The target was a DNA polymerase beta domain protein from Desulfurobacteriaceae, possibly a single domain of the full protein, and the binder was an antibody Fv. All structures and binding outcomes here came from computational prediction, not measurement.

Target sequence: MKGADVVRLLREKKDYLRREFGVKELLLFGSFARGDEGEESDVDLVVEFFPEYETFRNYMALKGYLEELLGRPLDLLVKGGIKRHFLTEIEKEALNV

Starting design: VH: QVQLVESGGGLIQPGGSLRLSCAASGFFLLLYYMSWVRQAPGKGLEWVSVIEQDGDTKYADSVKGRFTISRDNSKNTLYLQMNSLRAEDTAVYYCARLTHLFDVYDYWGQGTLVTVSS VL: QSALTQPPSASGSPGQSVTISCTGTSSNIAGGYYVSWYQQHPGKAPKLMIYEDSYRPSGVPDRFSGSKSGNTASLTVSGLQAEDEADYYCSSYDDSLGRPVFGGGTKLTVL

Modelled complex:
């Protein structure tokens, strides 16, 4: 699976992710965004939720759904829990979904 | 699979030094807040230290100036350097991943025992 | 000294229910912060049992339930089984300390 495949799968689900999980924005970063992923690479995502959806329960539900959809473990970070300078570094390489 | 494996515990004399390691797999350490939490024999859980995404660190008052939390992102490993050890530092030391936004420790290592005895 | 107060012990017979309390302050539970509960068997790491006051992670039996009212959170273990014998810790964010804090722990004995 390549980064472009991950982006395509996630974009196909964009309306569902917004409706069911309150996903406002979803960014792919890390090895899949850079194109240097290996067979065992985790998928790295940053999610921004609409405020009423920013709960641990919803975070865990989204994480479980996306892991099943992608068939791989993922690091799922919530934008509001990332310090600003670290987020700036992520955004330099990130692909918008 | 998320996995945290502590090592480096053992028996040490008061005033000695010891470095604990926590090897992480299944996630990148630098993306998360990571904590050391200790438990003295027969006692409860006591927070020791945290390292944040940007490398900022915080310590319990009982260990400030003696303990240093750090990480090596290339090895995906968390460390606790413990200096000037005292009998009251005797405990099992756990590394734990903190979901900072939600204040939940979602994964814990199995712990490593540090015994400080004269 | 723990920032959250739990009874040091609790007990019940198999099949019964036991409730463990966790009492905080205005800087944590009474301030509206969520409560988590951890189970710890002897010699093992803590395991998350309840988050956001009342929700269970996948794999935690539904006989574990959490609730919160005012300054007090409760963990109820129904249909007690031998394997429920463990220590239980509550946790909540504390805004005066700027970090999560733990309760002192409750040893649950199954008679």
């Amino acid at each position: 699976m390549k980064g472009a495949d991950v982006v395509r799968l996630l974009r196909e689900k964009k309306d569902y992710l917004r409706r069911e999980f309150g996903v406002k924005e979803l960014l792919l970063f890390g090895s899949f965004a850079r194109g240097d992923e290996g067979e065992e690479s985790d998928v790295d995502l940053v999610v921004e939720f609409f405020p009423e959806y920013e709960t641990f329960r919803n975070y865990m539900a989204l994480k479980g759904y996306l892991e099943e959809l992608l068939g791989r473990p993922l690091d799922l970070l919530v934008k509001g829990g990332i310090k600003r300078h670290f987020l700036t570094e992520i955004e330099k390489e990130a692909l918008n979904v | 699979q998320v996995q945290l494996v502590e090592s480096g515990g053992g028996l040490i004399q008061p005033g000695g030094s010891l470095r604990l390691s926590c090897a992480a797999s299944g996630f990148f350490l630098l993306l998360y807040y990571m904590s050391w939490v200790r438990q003295a024999p027969g006692k409860g859980l006591e927070w020791v230290s945290v390292i944040e995404q940007d490398g900022d660190t915080k310590y319990a008052d009982s260990v400030k100036g003696r303990f240093t939390i750090s990480r090596d992102n290339s090895k995906n490993t968390l460390y606790l350097q413990m200096n000037s050890l005292r009998a009251e530092d005797t405990a099992v030391y756990y590394c734990a991943r903190l979901t900072h936004l939600f204040d939940v420790y979602d994964y814990w290592g199995q712990g490593t025992l540090v015994t400080v005895s004269s | 000294q723990s920032a959250l107060t739990q009874p040091p012990s609790a007990s019940g017979s198999p099949g019964q229910s036991v409730t463990i309390s966790c009492t905080g302050t205005s800087s944590n539970i009474a301030g509206g912060y969520y409560v988590s509960w951890y189970q710890q068997h002897p010699g093992k790491a803590p395991k998350l049992m309840i988050y956001e006051d009342s929700y269970r992670p996948s794999g935690v039996p539904d006989r574990f339930s959490g609730s919160k009212s005012g300054n007090t959170a409760s963990l109820t273990v129904s249909g007690l089984q031998a394997e429920d014998e463990a220590d239980y810790y509550c946790s909540s964010y504390d805004d005066s300390l700027g970090r999560p804090v733990f309760g002192g722990g409750t040893k649950l004995t199954v008679l």

The site comprised a helical face bearing Phe56, Arg57, Tyr59 and Met60, strand residues including Asp44, Asp75, Leu77 and Val78, and the stretch from Gly80 to Phe86. Numbering runs sequentially along each chain. Antibody residues are marked VH or VL, and unmarked residues belong to the target.

## Trial 1

VH F102H + VL Y55E sharply reduced predicted binding relative to the starting design. VH Phe102 had rested against Thr55, Phe56, Tyr59 and Val78, while VL Tyr55 hydrogen-bonded to Arg57. No reliable complex emerged, but histidine plausibly suited that largely hydrophobic patch less well.

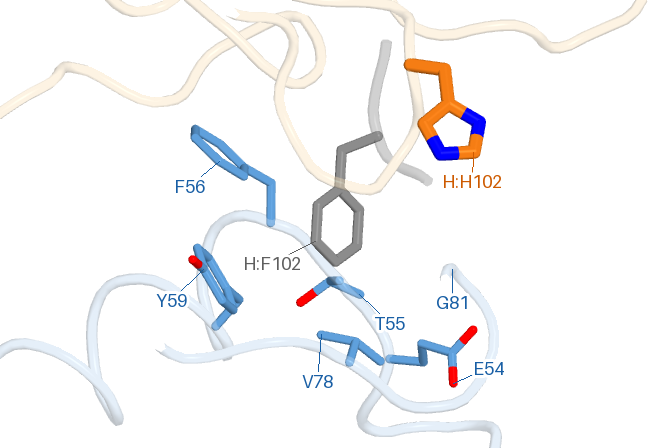
VH F102H overlaid on the earlier pose near Phe56, Tyr59 and Val78, with the old side chain gray, the new orange and target residues blue. Each close-up shows one of several predicted models, with close polar atoms joined by dashes; some don't hold up in repeat predictions, and the text doesn't count them.

## Trial 2

VH L30W + D54Y was expected to reduce affinity greatly. VH Leu30 had contacted Phe86, and VH Asp54 had formed a salt bridge with Lys83. The variant could not be placed confidently; lost charge pairing and added bulk were both possible causes.

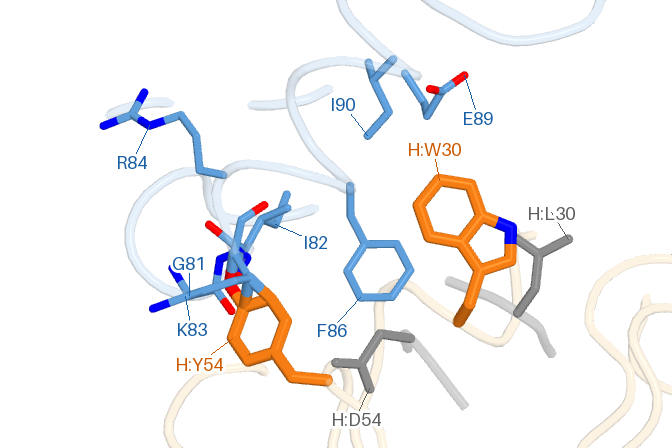
VH L30W + D54Y near Lys83 and Phe86.

## Trial 3

With VH H100T + VL Y55E, predicted binding fell steeply and the pose was uncertain. VH His100 had only grazed Gly81, so its contacts explained little. Suspicion fell on replacing VL Tyr55 beside Arg57, as in trial 1, although neither trial isolated that mutation.

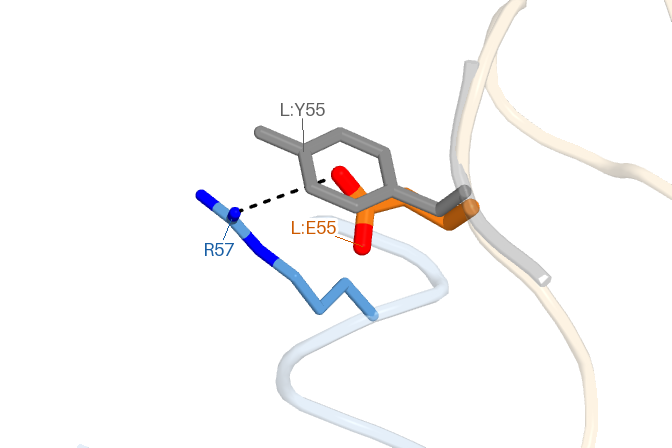
VL Y55E beside Arg57.

## Trial 4

VH T99Y + L101D greatly reduced predicted binding, leaving no dependable pose. VH Thr99 had contacted Phe56, and VH Leu101 lay against Glu54, Val78 and Gly81. Aspartate there would probably face both desolvation and repulsion from Glu54.

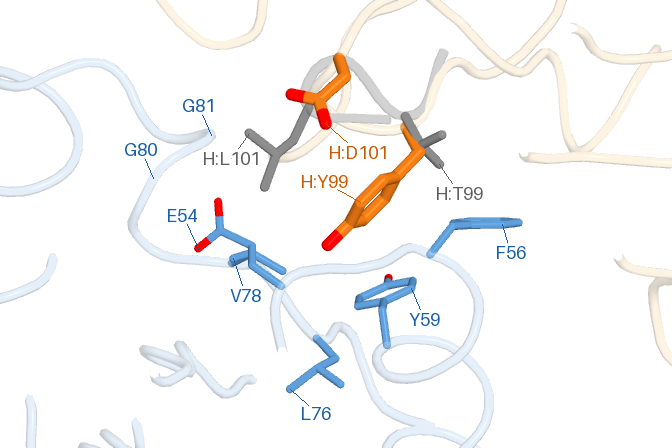
VH T99Y + L101D overlaid on the earlier pose near Glu54, Phe56 and Val78.

## Trial 5

VH Q53F + T99W left predicted binding essentially unchanged and was not retained. The pose shifted, with VH Trp99 reaching beyond Phe56 to Thr55, Tyr59 and Val78. VH Phe53 met Gly81 and Ile82, replacing the glutamine's contacts with Phe86 and the Lys83 backbone. VH Leu31 lost Phe29 and Phe86, suggesting that gains and losses cancelled.

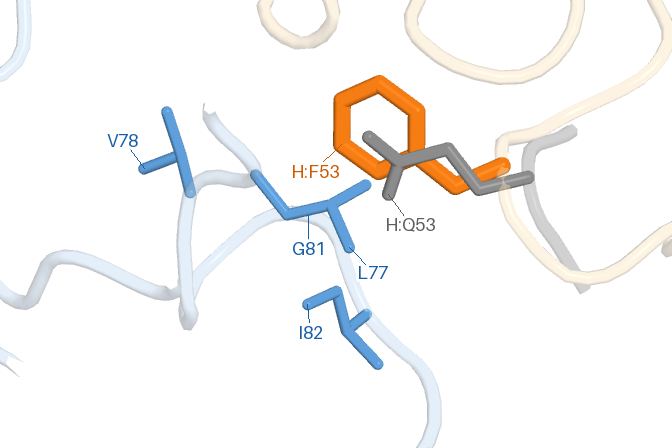
VH Q53F near Gly81 and Ile82, with the earlier binder overlaid on the new pose.

## Trial 6

A large reduction in affinity was predicted for VH F27I + V104R, which lacked a credible pose. VH Phe27 had only brushed Asp42 and Asp75, whereas VH Val104 contacted Phe56. Placing a long, charged side chain against that ring seemed the likelier liability.

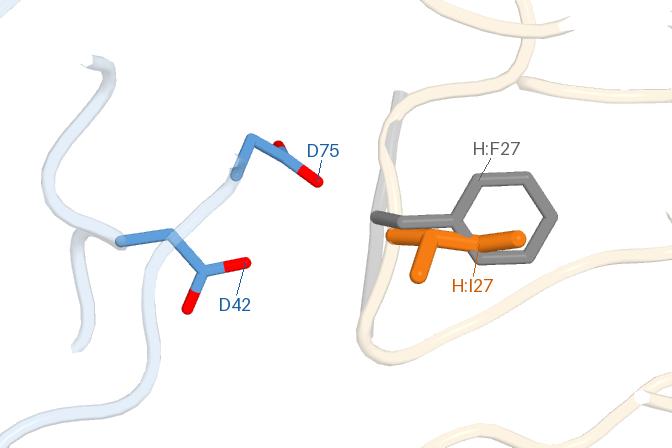
VH F27I overlaid on the earlier pose near Asp42 and Asp75.

## Trial 7

VH F28N + Y32F improved predicted binding and became the running best. VH residue 28 exchanged packing against Asp44 for a backbone hydrogen bond to Asp75. VH Phe32 lost the tyrosine's hydrogen bond to Asp75 but still lay against it and Leu77. A small polar residue may have suited the acidic strands better than VH Phe28.

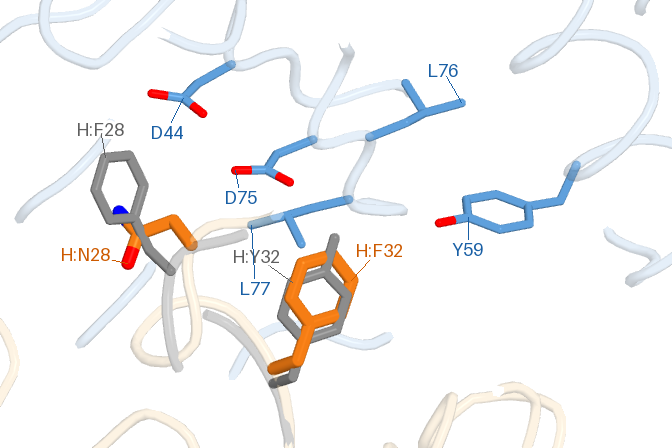
VH F28N + Y32F near Asp44, Asp75 and Leu77.

## Trial 8

Predicted binding dropped far below the running best with VH Q53L + D56Q. No trustworthy pose remained. Leucine could not reproduce VH Gln53's hydrogen bond to the Lys83 backbone, nor glutamine the salt bridge from VH Asp56, so weaker anchoring of Lys83 was a plausible explanation.

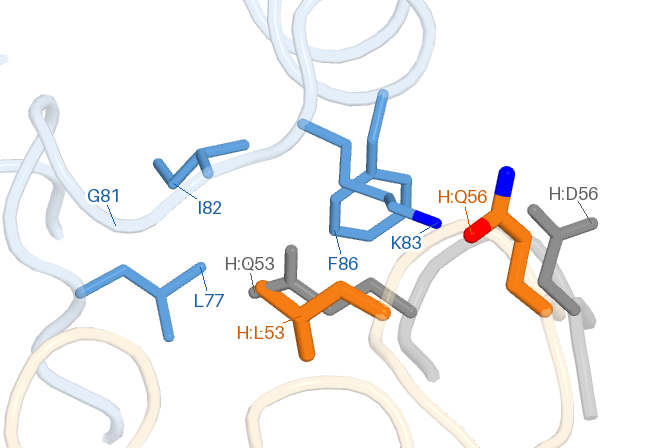
VH Q53L + D56Q overlaid on the earlier pose near Lys83 and Phe86.

## Trial 9

VH L30G + VL P57L was expected to enhance affinity and was carried forward. VL Leu57 reached Met60, a hydrophobic contact the proline had lacked, while VH residue 30 remained marginal to Phe86. VH Asn28 gained hydrogen bonds to Asp44 and Asp75, perhaps through greater loop flexibility, although VH Gln53 lost its bond to Lys83.

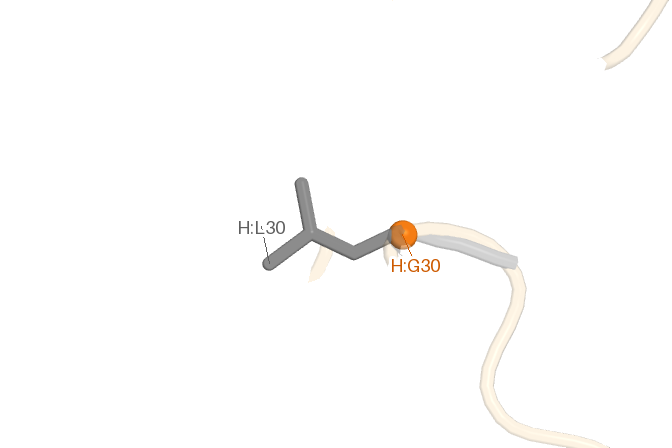
VH L30G, with no target residue close enough to show.

## Trial 10

Predicted binding was about the same after VH F27M + L101V, so the running best stood. VH Met27 skimmed Asp42 and Asp75 as phenylalanine had. VH Val101 lost Glu54 but kept Val78 and Gly81, suggesting that a smaller hydrophobic residue sufficed.

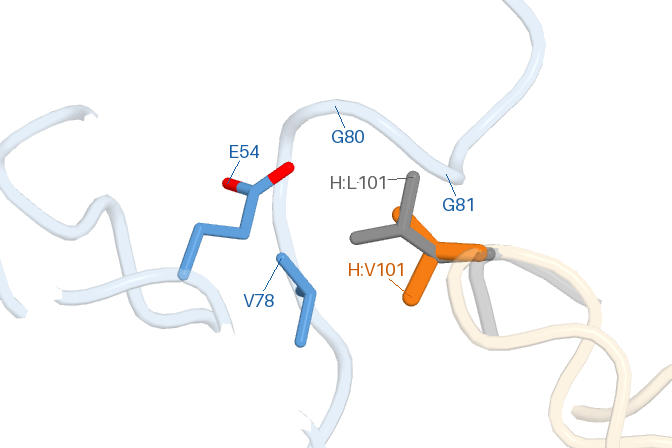
VH L101V near Glu54, Val78 and Gly81.

## Trial 11

VH T99I + VL N28D improved predicted binding, giving a new running best. VH Ile99 kept the threonine's contact with Phe56, and VL Leu48 also met that ring. VL residue 28 made no persistent contact before or after, so a more hydrophobic enclosure of Phe56 was the likelier, though unisolated, cause.

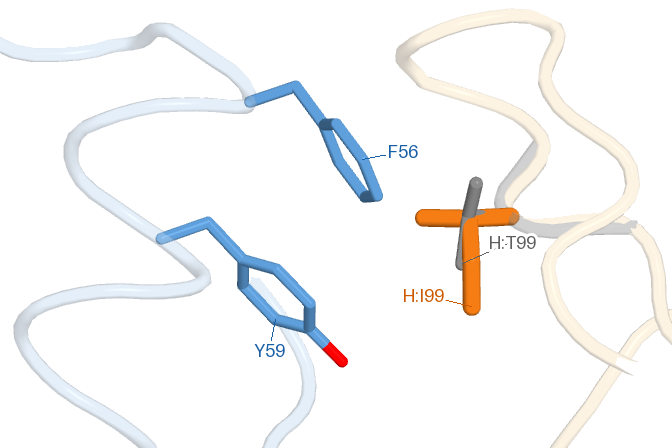
VH T99I near Phe56 and Tyr59.

## Trial 12

VH I99R + VL Y51L was expected to reduce affinity substantially. VH Arg99 hydrogen-bonded to Tyr59 but left Phe56, as did VH Val104. VL Leu51 kept Phe56 while losing Arg57 and Met60. The new polar bond apparently could not compensate for the lost packing.

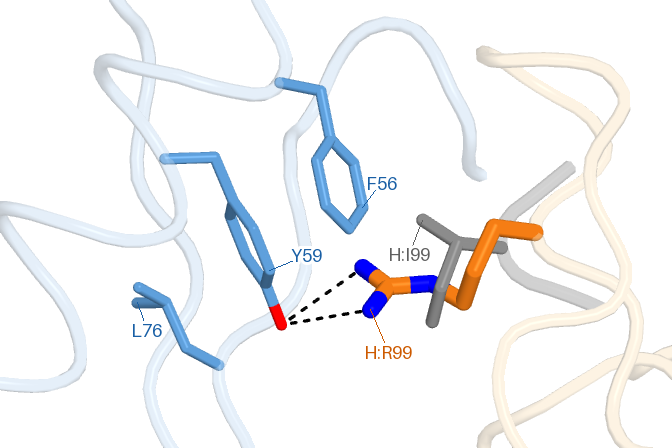
VH I99R near Phe56 and Tyr59.

## Trial 13

VH E52W + D56K caused a large reduction in predicted binding. Both original residues had formed salt bridges with Lys83; VH Trp52 merely leaned against it, and VH Lys56 made no lasting contact. VH Asp54 lost its bridge too, pointing to the importance of this acidic cluster.

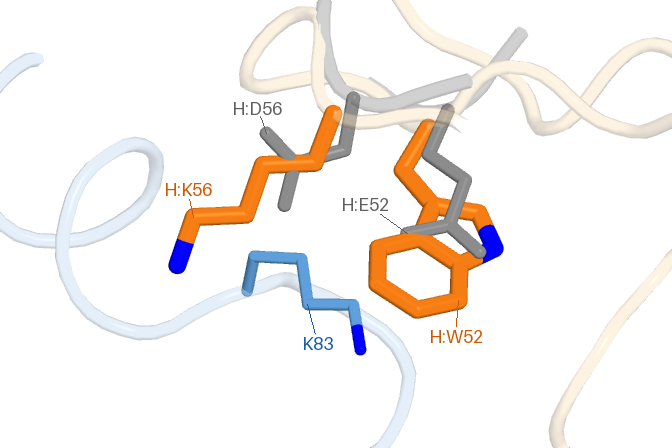
VH E52W + D56K beside Lys83.

## Trial 14

Predicted binding was reduced by VH Y33N + VL Y55E. VH Asn33 lost the tyrosine's slight contact with Lys83, while VL Glu55 replaced aromatic packing against Arg57 with a salt bridge. An exposed ion pair may have offered less than the ring, consistent with trials 1 and 3, though the accompanying mutation could also have contributed.

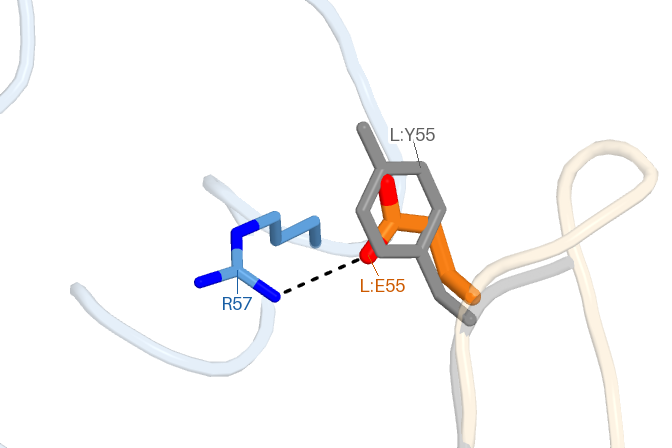
VL Y55E beside Arg57.

## Trial 15

For VH Q53L + VL E52K, predicted binding was greatly reduced and no pose was convincing. VH Gln53 had contacted Phe86, while VL Glu52 lay against Thr55 and Phe56 and hydrogen-bonded to the latter's backbone. Lysine probably forfeited that bond and brought positive charge near Arg57, though VH Q53L had also featured in trial 8.

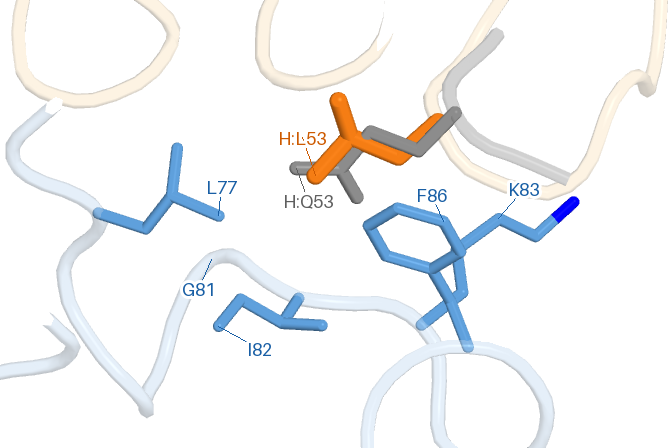
VH Q53L overlaid on the earlier pose near Lys83 and Phe86.

## What the predictions favored

The best design came from trial 11 and carried VH F28N + L30G + Y32F + T99I and VL N28D + P57L. Its interface was confidently modelled, and its predicted binding far exceeded that of the starting design.

Final design: VH: QVQLVESGGGLIQPGGSLRLSCAASGFNLGLFYMSWVRQAPGKGLEWVSVIEQDGDTKYADSVKGRFTISRDNSKNTLYLQMNSLRAEDTAVYYCARLIHLFDVYDYWGQGTLVTVSS VL: QSALTQPPSASGSPGQSVTISCTGTSSDIAGGYYVSWYQQHPGKAPKLMIYEDSYRLSGVPDRFSGSKSGNTASLTVSGLQAEDEADYYCSSYDDSLGRPVFGGGTKLTVL

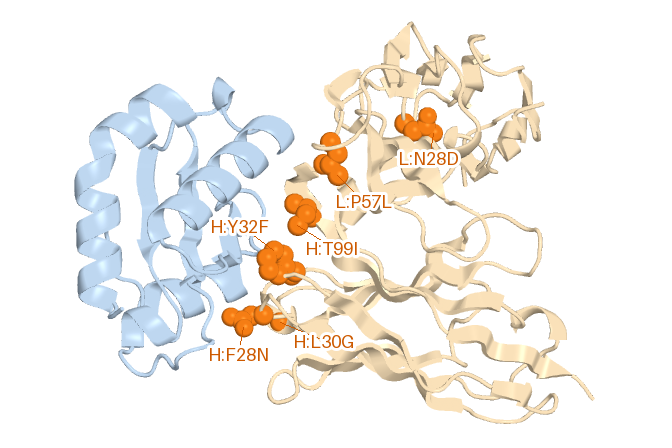
The final complex, with the target pale blue, the binder pale orange and mutated side chains as orange spheres.

Because mutations came in pairs, individual preferences remained inferences. The predictions favored hydrophobic enclosure of Phe56 by VH Ile99, Phe102 and Val104 and VL Leu48 and Tyr51, with VL Glu52 bonding to its backbone. Nonpolar side chains suited Leu77 (VH Leu31 and Phe32), Val78 (leucine or valine at VH 101) and Met60 (VL Leu57). Lys83 called for the carboxylates of VH Glu52, Asp54 and Asp56, the Asp44 and Asp75 pair for a hydrogen-bond donor such as VH Asn28, and Arg57 for the ring of VL Tyr55. The changes to avoid were placing charge at VH 99, 101 or 104, removing acids around Lys83, reversing the charge of VL Glu52, and trading aromatic packing for polar contacts.